A tryptophan, surrounded by phenylalanine, leucine and valine side chains, marks a largely helical site on the target, a 3-hydroxyacyl-CoA dehydrogenase C-terminal domain-containing protein from Pseudomonadota. The binder is a nanobody, numbered sequentially along its chain. All structures and binding effects here are model predictions, and experiments might show otherwise.

Target sequence: MVVDSSAEALEIATKACKDAGKVPIQVKDVVGFAVNRMLFALWNEALRLVEEGACTPEDIDVGCKLGLGHPVGPFELMDLTSNTLNLQVGKILEDAYGDRFHPRPILKQVVAAGRAGRKVGRGWYKYDK

Starting nanobody: QVQLQESGGGLVQAGGSLRLSCTYSGQIDDILLMGWFRQAPGKERETVATILFISDSTQYADAVKGRFTISRDNAKDTVYLEMNSLKPEDTAVYYCASQPPEEMFFNLYNWGQGTQVTVSS

Predicted structure:
């Protein structure tokens, strides 16, 4: 795509859902969007645990991999996709589905601190180049 | 952006084997997963096998489980598809694809040009 298709594609999908007044179930991208919605529910709970001081990002990533069989932990994945983008997608989900998707303060703080993720060398984790 | 080049396609008799190769260039940090997809004439492109770069976790379509193996060789910047016990219904154009991490939310891929696999009876 000539333009930034990631942000545009998400905006188009979100607008189509809002224009129809519900999440369309018959569209292929609806299934992919449903998975993203569930992923963010998991991520928000993981973020709450870190905010409470109950767990570290590393503890949660290990727990998800060993306990749930996930191929990659939530904080590792957040750092791959970029926390700047994660915050943007979270805001879109909140706008569509309400307060339960309100981006966690700790995610906002990480983004404000420039800890966007792996590509910038720091996110939830620190990365060597 | 990651560039992809497939090779290894061809004509093979049923029961035979082929190995497809996909070389990739560009920054490896821009790869969340790579995969092989196929498209037979008049059909939609379908997933064959994928490999997640961070963990080497693999997934296979039911139709190819036990017959096909996806693997990678980081030293050669190459992903392979070993295809064994080939059947005429495996006939298709096979495409290599990569997914950057940020495109995960949109299910978007970078595609190769494709390589023809033809399995004769």
């Amino acid at each position: 795509m000539v333009v930034d298709s990631s942000a545009e594609a998400l905006e188009i999908a979100t607008k189509a859902c809002k224009d129809a007044g519900k999440v369309p179930i018959q569209v292929k991208d609806v299934v992919g969007f449903a998975v993203n919605r569930m992923l963010f529910a998991l991520w928000n709970e993981a973020l709450r645990l870190v905010e409470e001081g109950a767990c570290t990002p590393e503890d949660i990533d290990v727990g998800c991999k060993l306990g749930l069989g996930h191929p990659v932990g939530p904080f590792e994945l957040m750092d791959l996709t970029s926390n700047t983008l994660n915050l943007q997608v979270g805001k879109i989900l909140e706008d569509a589905y309400g307060d339960r998707f309100h981006p966690r303060p700790i995610l906002k703080q990480v983004v404000a601190a420039g800890r966007a993720g792996r590509k910038v060398g720091r996110g939830w984790y620190k990365y060597d180049k | 952006q990651v560039q992809l080049q497939e090779s290894g396609g061809g004509l093979v008799q049923a029961g035979g084997s082929l190995r497809l190769s996909c070389t990739y260039s560009g920054q490896i940090d821009d790869i969340l997963l790579m995969g092989w997809f196929r498209q037979a004439p008049g059909k939609e492109r379908e997933t064959v096998a994928t490999i997640l770069f961070i963990s080497d976790s693999t997934q296979y379509a039911d139709a190819v489980k036990g017959r096909f193996t996806i693997s990678r060789d980081n030293a050669k910047d190459t992903v392979y598809l070993e295809m064994n016990s080939l059947k005429p219904e495996d006939t298709a154009v096979y495409y290599c694809a990569s997914q950057p991490p940020e495109e995960m939310f949109f299910n978007l891929y970078n595609w190769g040009q494709g390589t023809q696999v033809t399995v004769s009876s």

Initially, Phe105 in the binder's CDR3 lies against the target's Asn36, Phe40, Trp43, Thr81, Leu85 and Val89. CDR2 meets the target loop carrying Pro71 and Val72, while acidic binder residues pair with the target's Arg118 and Lys119. Each round mutates the reference, the best design so far.

## Round 1: Asp29 and Ile54

By the model's reckoning, the variant with Asp29 to Asn and Ile54 to Val binds about as well as the reference, which is retained. Neutralising CDR1 position 29 removes its salt bridge to the target's Arg118, leaving only a graze of Lys119. In CDR2, the shorter valine keeps the target's Val72 but loses Leu80. Neither lost contact appears essential.

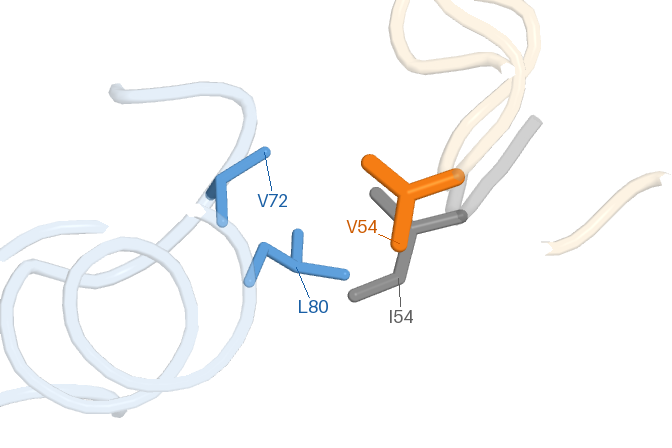
Ile54 to Val beside the target's Val72 and Leu80, with the old side chain gray, the new one orange and target residues blue. Dashes in these pictures mark polar contacts in a single prediction; a bond that most other predictions lack is treated as absent in the text.

## Round 2: Met104 and Phe106

With Met104 to Asn and Phe106 to Tyr, the complex is likely far looser than the reference. Met104 originally rests on the target's Leu77, whereas Phe106 has no stable partner. Both CDR3 mutations add polarity, which may suit this oily surface poorly, but the variant cannot be placed reliably.

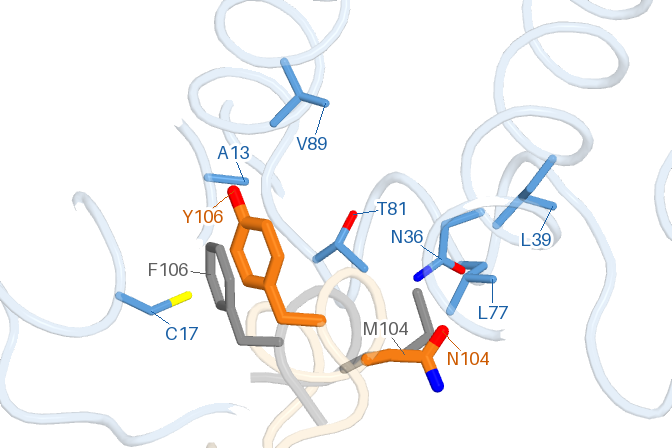
Phe106 to Tyr and Met104 to Asn, with target residues including Ala13, Cys17 and Leu77.

## Round 3: Phe105

Phe105 to His is predicted to render the binder less potent at binding. Histidine keeps the same target neighbours and hydrogen bonds to Asn36 and Asn86, though the binder's Ile54 loses the target's Val72. The polar bonds seemingly do not repay the loss of a larger, hydrophobic ring.

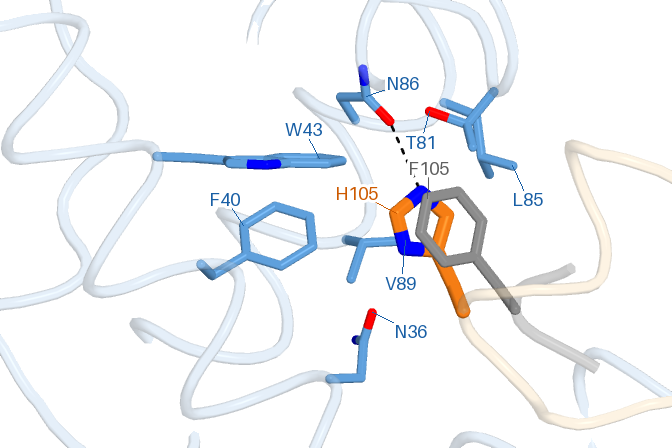
Phe105 to His among the target's Asn36, Phe40, Trp43 and Asn86.

## Round 4: Pro101

The Pro101 to Met variant is expected to bind far less strongly than the reference. Proline sits against the target's Leu80, and the model finds no convincing arrangement with methionine. Since both are hydrophobic, proline's compactness or its restraint of the CDR3 backbone may be what matters.

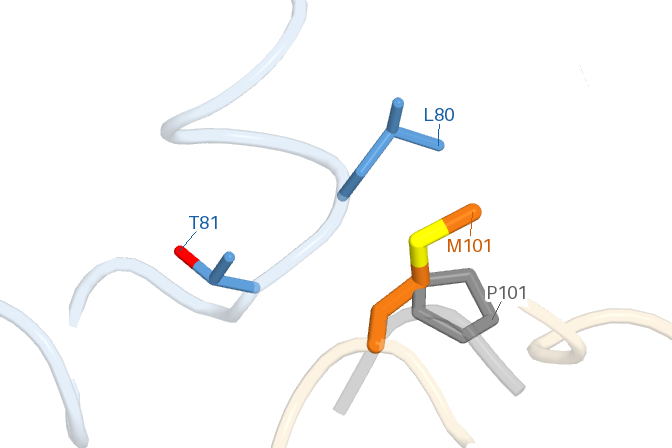
Pro101 to Met near the target's Leu80 and Thr81.

## Round 5: Glu102 and Phe105

When Glu102 to Trp accompanies Phe105 to Trp, predicted binding worsens. The first removes the charge that pairs with the target's Lys119, and the second enlarges the ring facing Trp43. The resulting geometry is uncertain, and either mutation could be responsible.

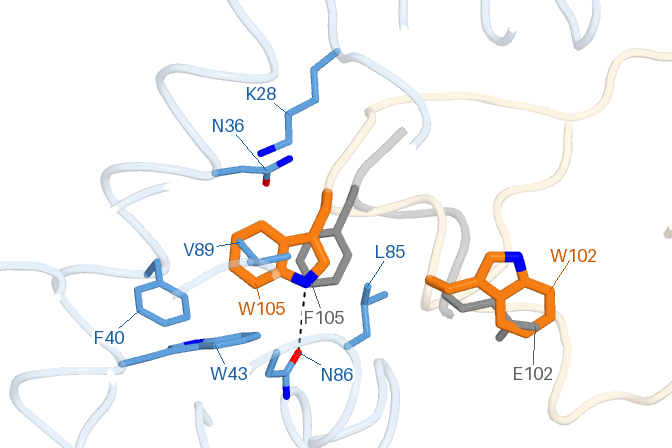
Phe105 to Trp and Glu102 to Trp, with target residues including Lys28, Phe40 and Trp43.

## Round 6: Asp30 and Phe105

The variant with Asp30 to Phe and Phe105 to Leu is modelled as a much weaker binder. It gives up both the CDR1 carboxylate that pairs with the target's Lys119 and the aromatic ring beside Phe40 and Trp43. No dependable structure emerges to separate these effects.

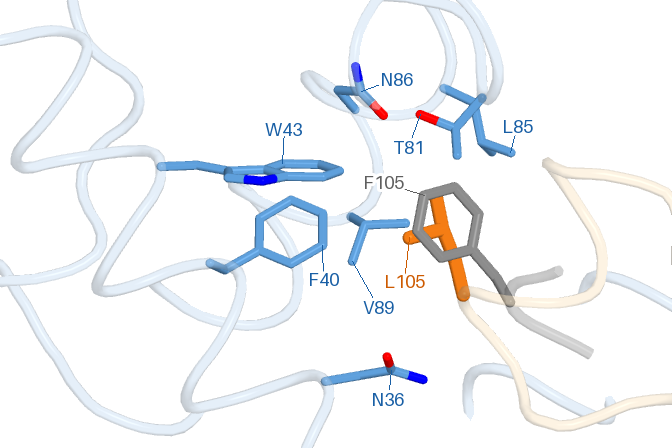
Phe105 to Leu with the target's Phe40, Trp43 and Leu85.

## Round 7: Ser57 and Phe105

By the model's reckoning, Ser57 to Tyr with Phe105 to Asn binds far more weakly than the reference. Ser57, in CDR2, only brushes the target's Pro71. A small amide seems a poor occupant of Phe105's hydrophobic pocket, but the binding mode is unresolved and the tyrosine may also contribute.

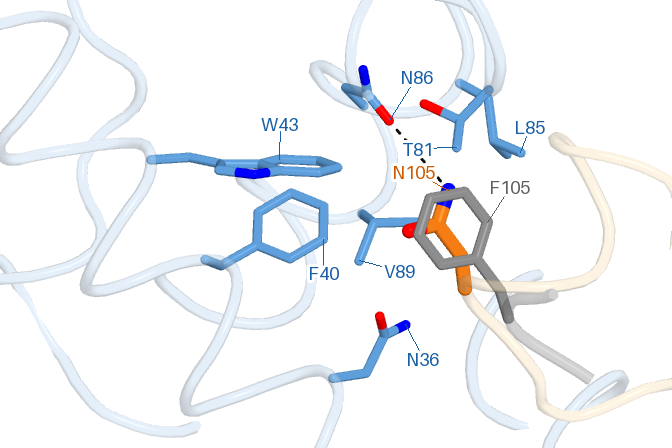
Phe105 to Asn with the target's Asn36, Phe40 and Trp43.

## Round 8: Glu103

With Glu103 to Tyr, the complex is likely far tighter, and this variant becomes the reference. Glutamate has no persistent target contact, whereas tyrosine lies against the target's Ala20. The binder's Phe106 and Asn107 also gain the target's Val30 and Phe33, respectively, while Phe105 stops packing against Asn36 but keeps its backbone hydrogen bond there. Exchanging an unpaired charge for a ring plausibly helps CDR3 settle across more nonpolar surface.

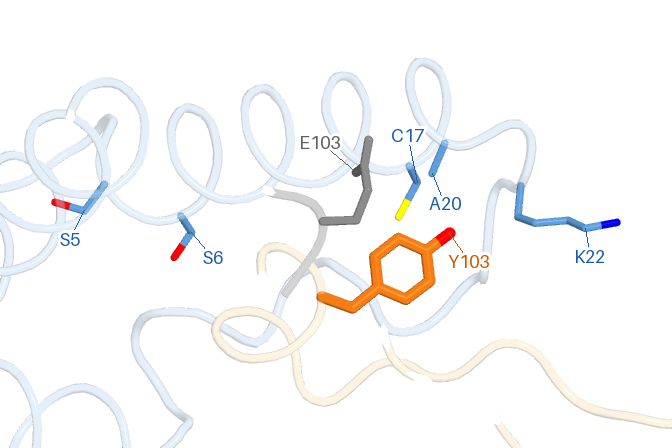
Glu103 to Tyr near the target's Cys17, Ala20 and Lys22.

## Round 9: Pro101 and Asn107

Pro101 to Tyr with Asn107 to Asp is predicted to weaken binding relative to the new reference. Tyrosine adds the target's Leu77 to proline's contacts with Leu80 and Thr81, and residue 107 moves from the target's Phe33 to Gln26 and Val27. The binder shifts, its Asp30 losing the salt bridge to the target's Lys119 and its Leu52 leaving Pro71 and Val72. Local gains may thus come at the expense of contacts elsewhere.

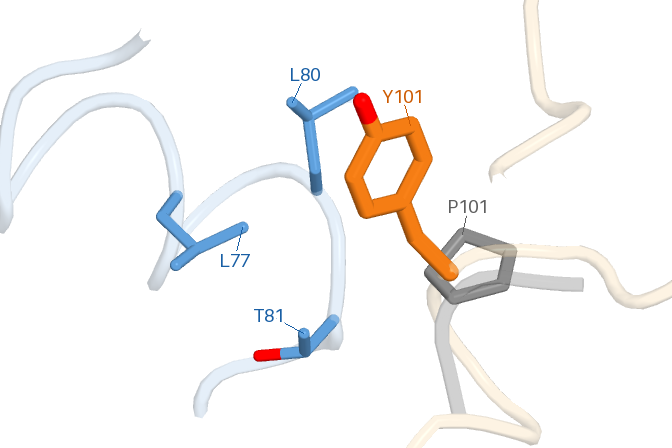
Pro101 to Tyr beside the target's Leu77, Leu80 and Thr81.

## Round 10: Phe106 and Asn110

The variant with Phe106 to Val and Asn110 to Trp is expected to bind much less strongly. In a shifted complex, residue 106 keeps the target's Ala13 but trades Val30 for Leu10, Thr14 and Cys17. Tryptophan spreads along the target from Val23 to Gln26, where asparagine merely skims Lys22, and the binder's Asn107 loses Phe33. Broader contact need not mean a better fit.

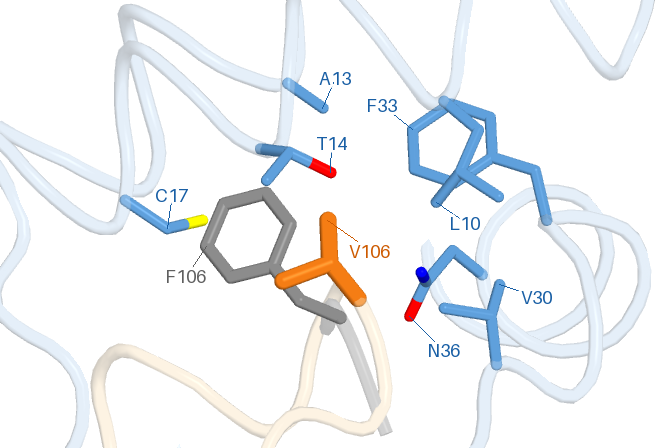
Phe106 to Val with target residues including Leu10, Ala13, Cys17 and Val30.

## Round 11: Ser55 and Phe105

With Ser55 to Thr and Phe105 to Leu, computed binding worsens. CDR2 loses serine's hydrogen bond to the backbone of the target's Pro71. Leucine keeps most of phenylalanine's contacts but misses Val89, which the binder's Phe106 picks up while leaving Val30. Asn107 again loses the target's Phe33. Leucine may underfill the pocket, although the lost hydrogen bond could matter too.

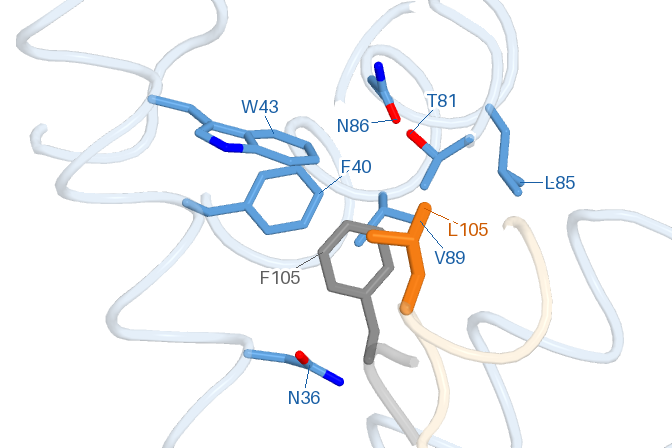
Phe105 to Leu among the target's Phe40, Trp43, Leu85 and Val89.

## Round 12: Ser55 and Leu108

The variant with Ser55 to Trp and Leu108 to Val is a far weaker binder in the model. Tryptophan replaces the small hydrogen-bonding residue beside the target's Pro71, while valine shortens a CDR3 side chain that scarcely reaches the target's Pro24. Crowding at CDR2 is plausible, but there is no trustworthy structure to confirm it.

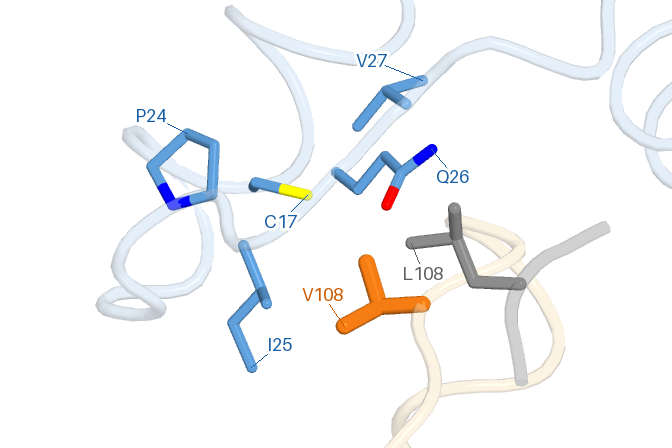
Leu108 to Val near the target's Pro24, Ile25 and Gln26.

## Round 13: Phe105

By the model's reckoning, Phe105 to Arg binds far more weakly than the reference. The variant has no well-defined placement. Burying a charge among the target's Phe40, Trp43 and Leu85 would presumably be costly.

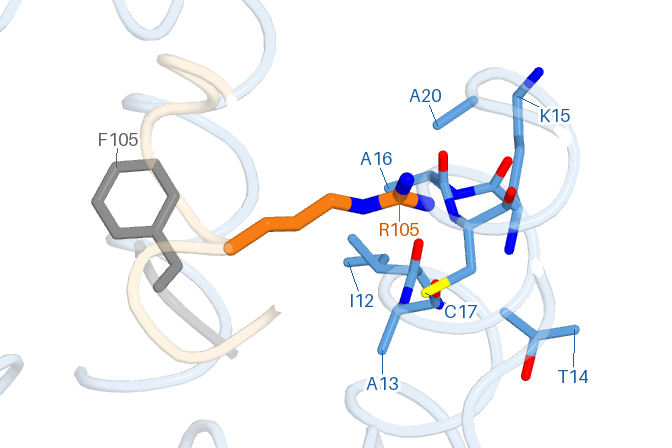
Phe105 to Arg, with the variant laid onto the earlier design's pose and target residues including Ala13, Ala16 and Cys17.

## Round 14: Phe106

With Phe106 to Tyr alone, the complex is likely much looser. The ring keeps the target's Ala13 but loses Val30, and the binder's Asn107 leaves Phe33. The added hydroxyl may prevent the ring from seating on this nonpolar patch.

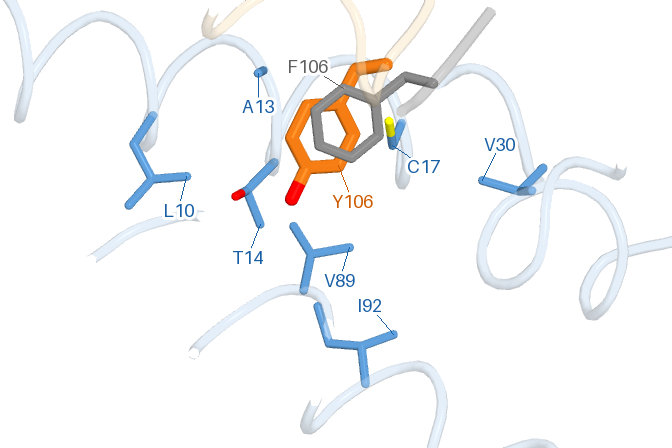
Phe106 to Tyr with the target's Ala13, Cys17 and Val30.

## Round 15: Phe105

Phe105 to Tyr is predicted to render the binder far less potent at binding. Tyrosine preserves phenylalanine's contacts and adds hydrogen bonds to the target's Thr81 and Asn86, so the contacts alone do not explain the loss. As with histidine, burying a polar group may cost more than its bonds return.

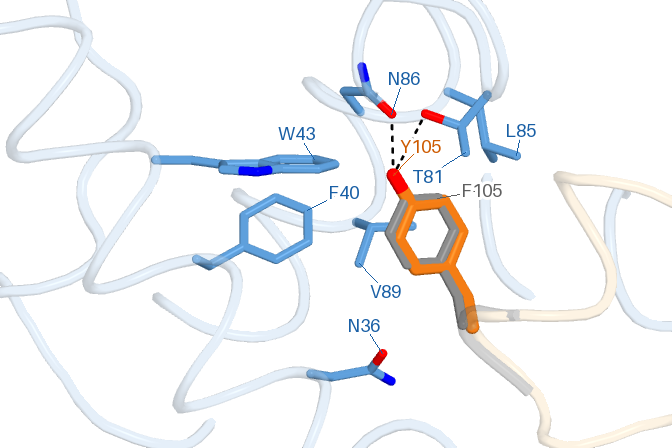
Phe105 to Tyr among the target's Trp43, Thr81 and Asn86.

## Round 16: Phe106

The Phe106 to Leu variant is expected to bind far less strongly. Leucine holds neither the target's Ala13 nor Val30, and the binder's Asn107 once more loses Phe33. Taken with tyrosine and valine, this suggests that the position needs phenylalanine's shape as well as its hydrophobicity.

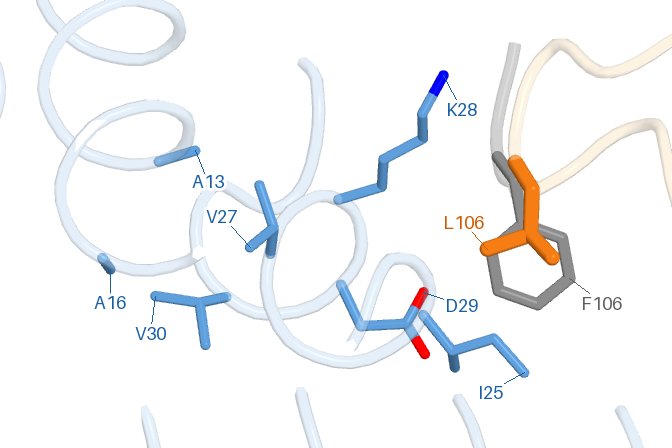
Phe106 to Leu with the target's Ala13, Ala16 and Val30.

## Round 17: Asp29 and Asn110

With Asp29 to Pro and Asn110 to Ile, predicted binding improves, and both mutations are carried forward. Asp29 has no lasting target contact in the reference. As the binder shifts, proline settles against the target's Arg118 and Lys119, and the binder's Ile28 also reaches Arg118. Residue 110 exchanges a glancing contact with the target's Lys22 for packing against Ser6. The hydrocarbon stems of arginine and lysine may welcome nonpolar partners, but neither mutation can be credited alone.

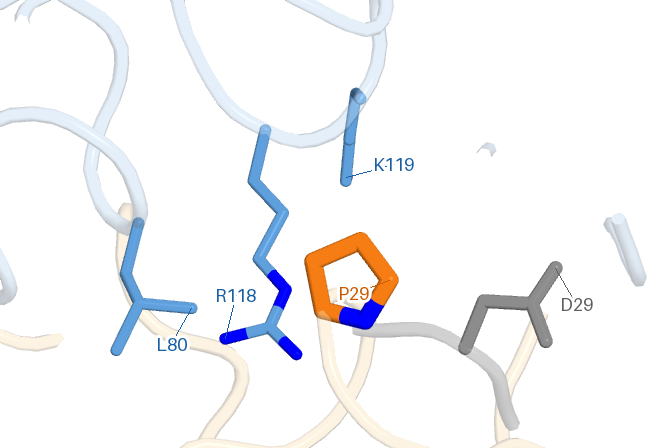
Asp29 to Pro near the target's Arg118 and Lys119, with the old binder laid onto the new pose.

## What the target asks of a binder

The best design combines Glu103 to Tyr, Asp29 to Pro and Asn110 to Ile. It is predicted to bind far better than the starting nanobody, with a confidently modelled interface.

Final nanobody: QVQLQESGGGLVQAGGSLRLSCTYSGQIPDILLMGWFRQAPGKERETVATILFISDSTQYADAVKGRFTISRDNAKDTVYLEMNSLKPEDTAVYYCASQPPEYMFFNLYIWGQGTQVTVSS

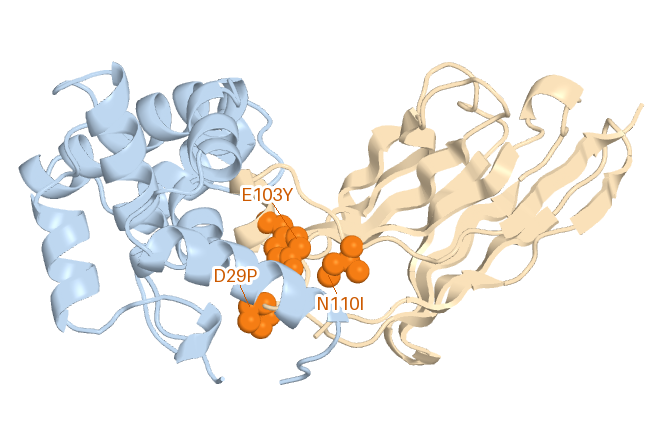
The final complex, with the target pale blue, the binder pale orange and side chains that differ from the start as orange spheres.

The predictions favor an aromatic core in CDR3. Phenylalanine at binder position 105 fills the pocket formed by the target's Phe40, Trp43, Thr81, Leu85 and Val89, its backbone bonding to Asn36. Position 106 also prefers phenylalanine, finally against the target's Gln26 and Val30. Tyrosine suits position 103, where it ends up against the target's Leu10 and hydrogen bonds to the backbone of Ser6 and Leu10.

Around this core, the favored binder keeps compact Pro101 on the target's Leu80 and Thr81, hydrophobic Met104 on Leu77, Asn107 on Phe33 and acidic Glu102 paired with Lys119. Its Leu52, Ile54 and small, polar Ser55 hold the target loop at Pro71 and Val72, while Pro29 and Ile110 supply nonpolar contacts at the edges. Most of these supporting positions are tested only in pairs, if at all, so their preferences are less certain.

The predictions disfavor polar, charged or smaller replacements for either phenylalanine, even an added hydroxyl, and probably bulky residues at binder positions 55 and 101. Extra hydrogen bonds or contacts appear to be of little value when they disturb the hydrophobic fit of CDR3.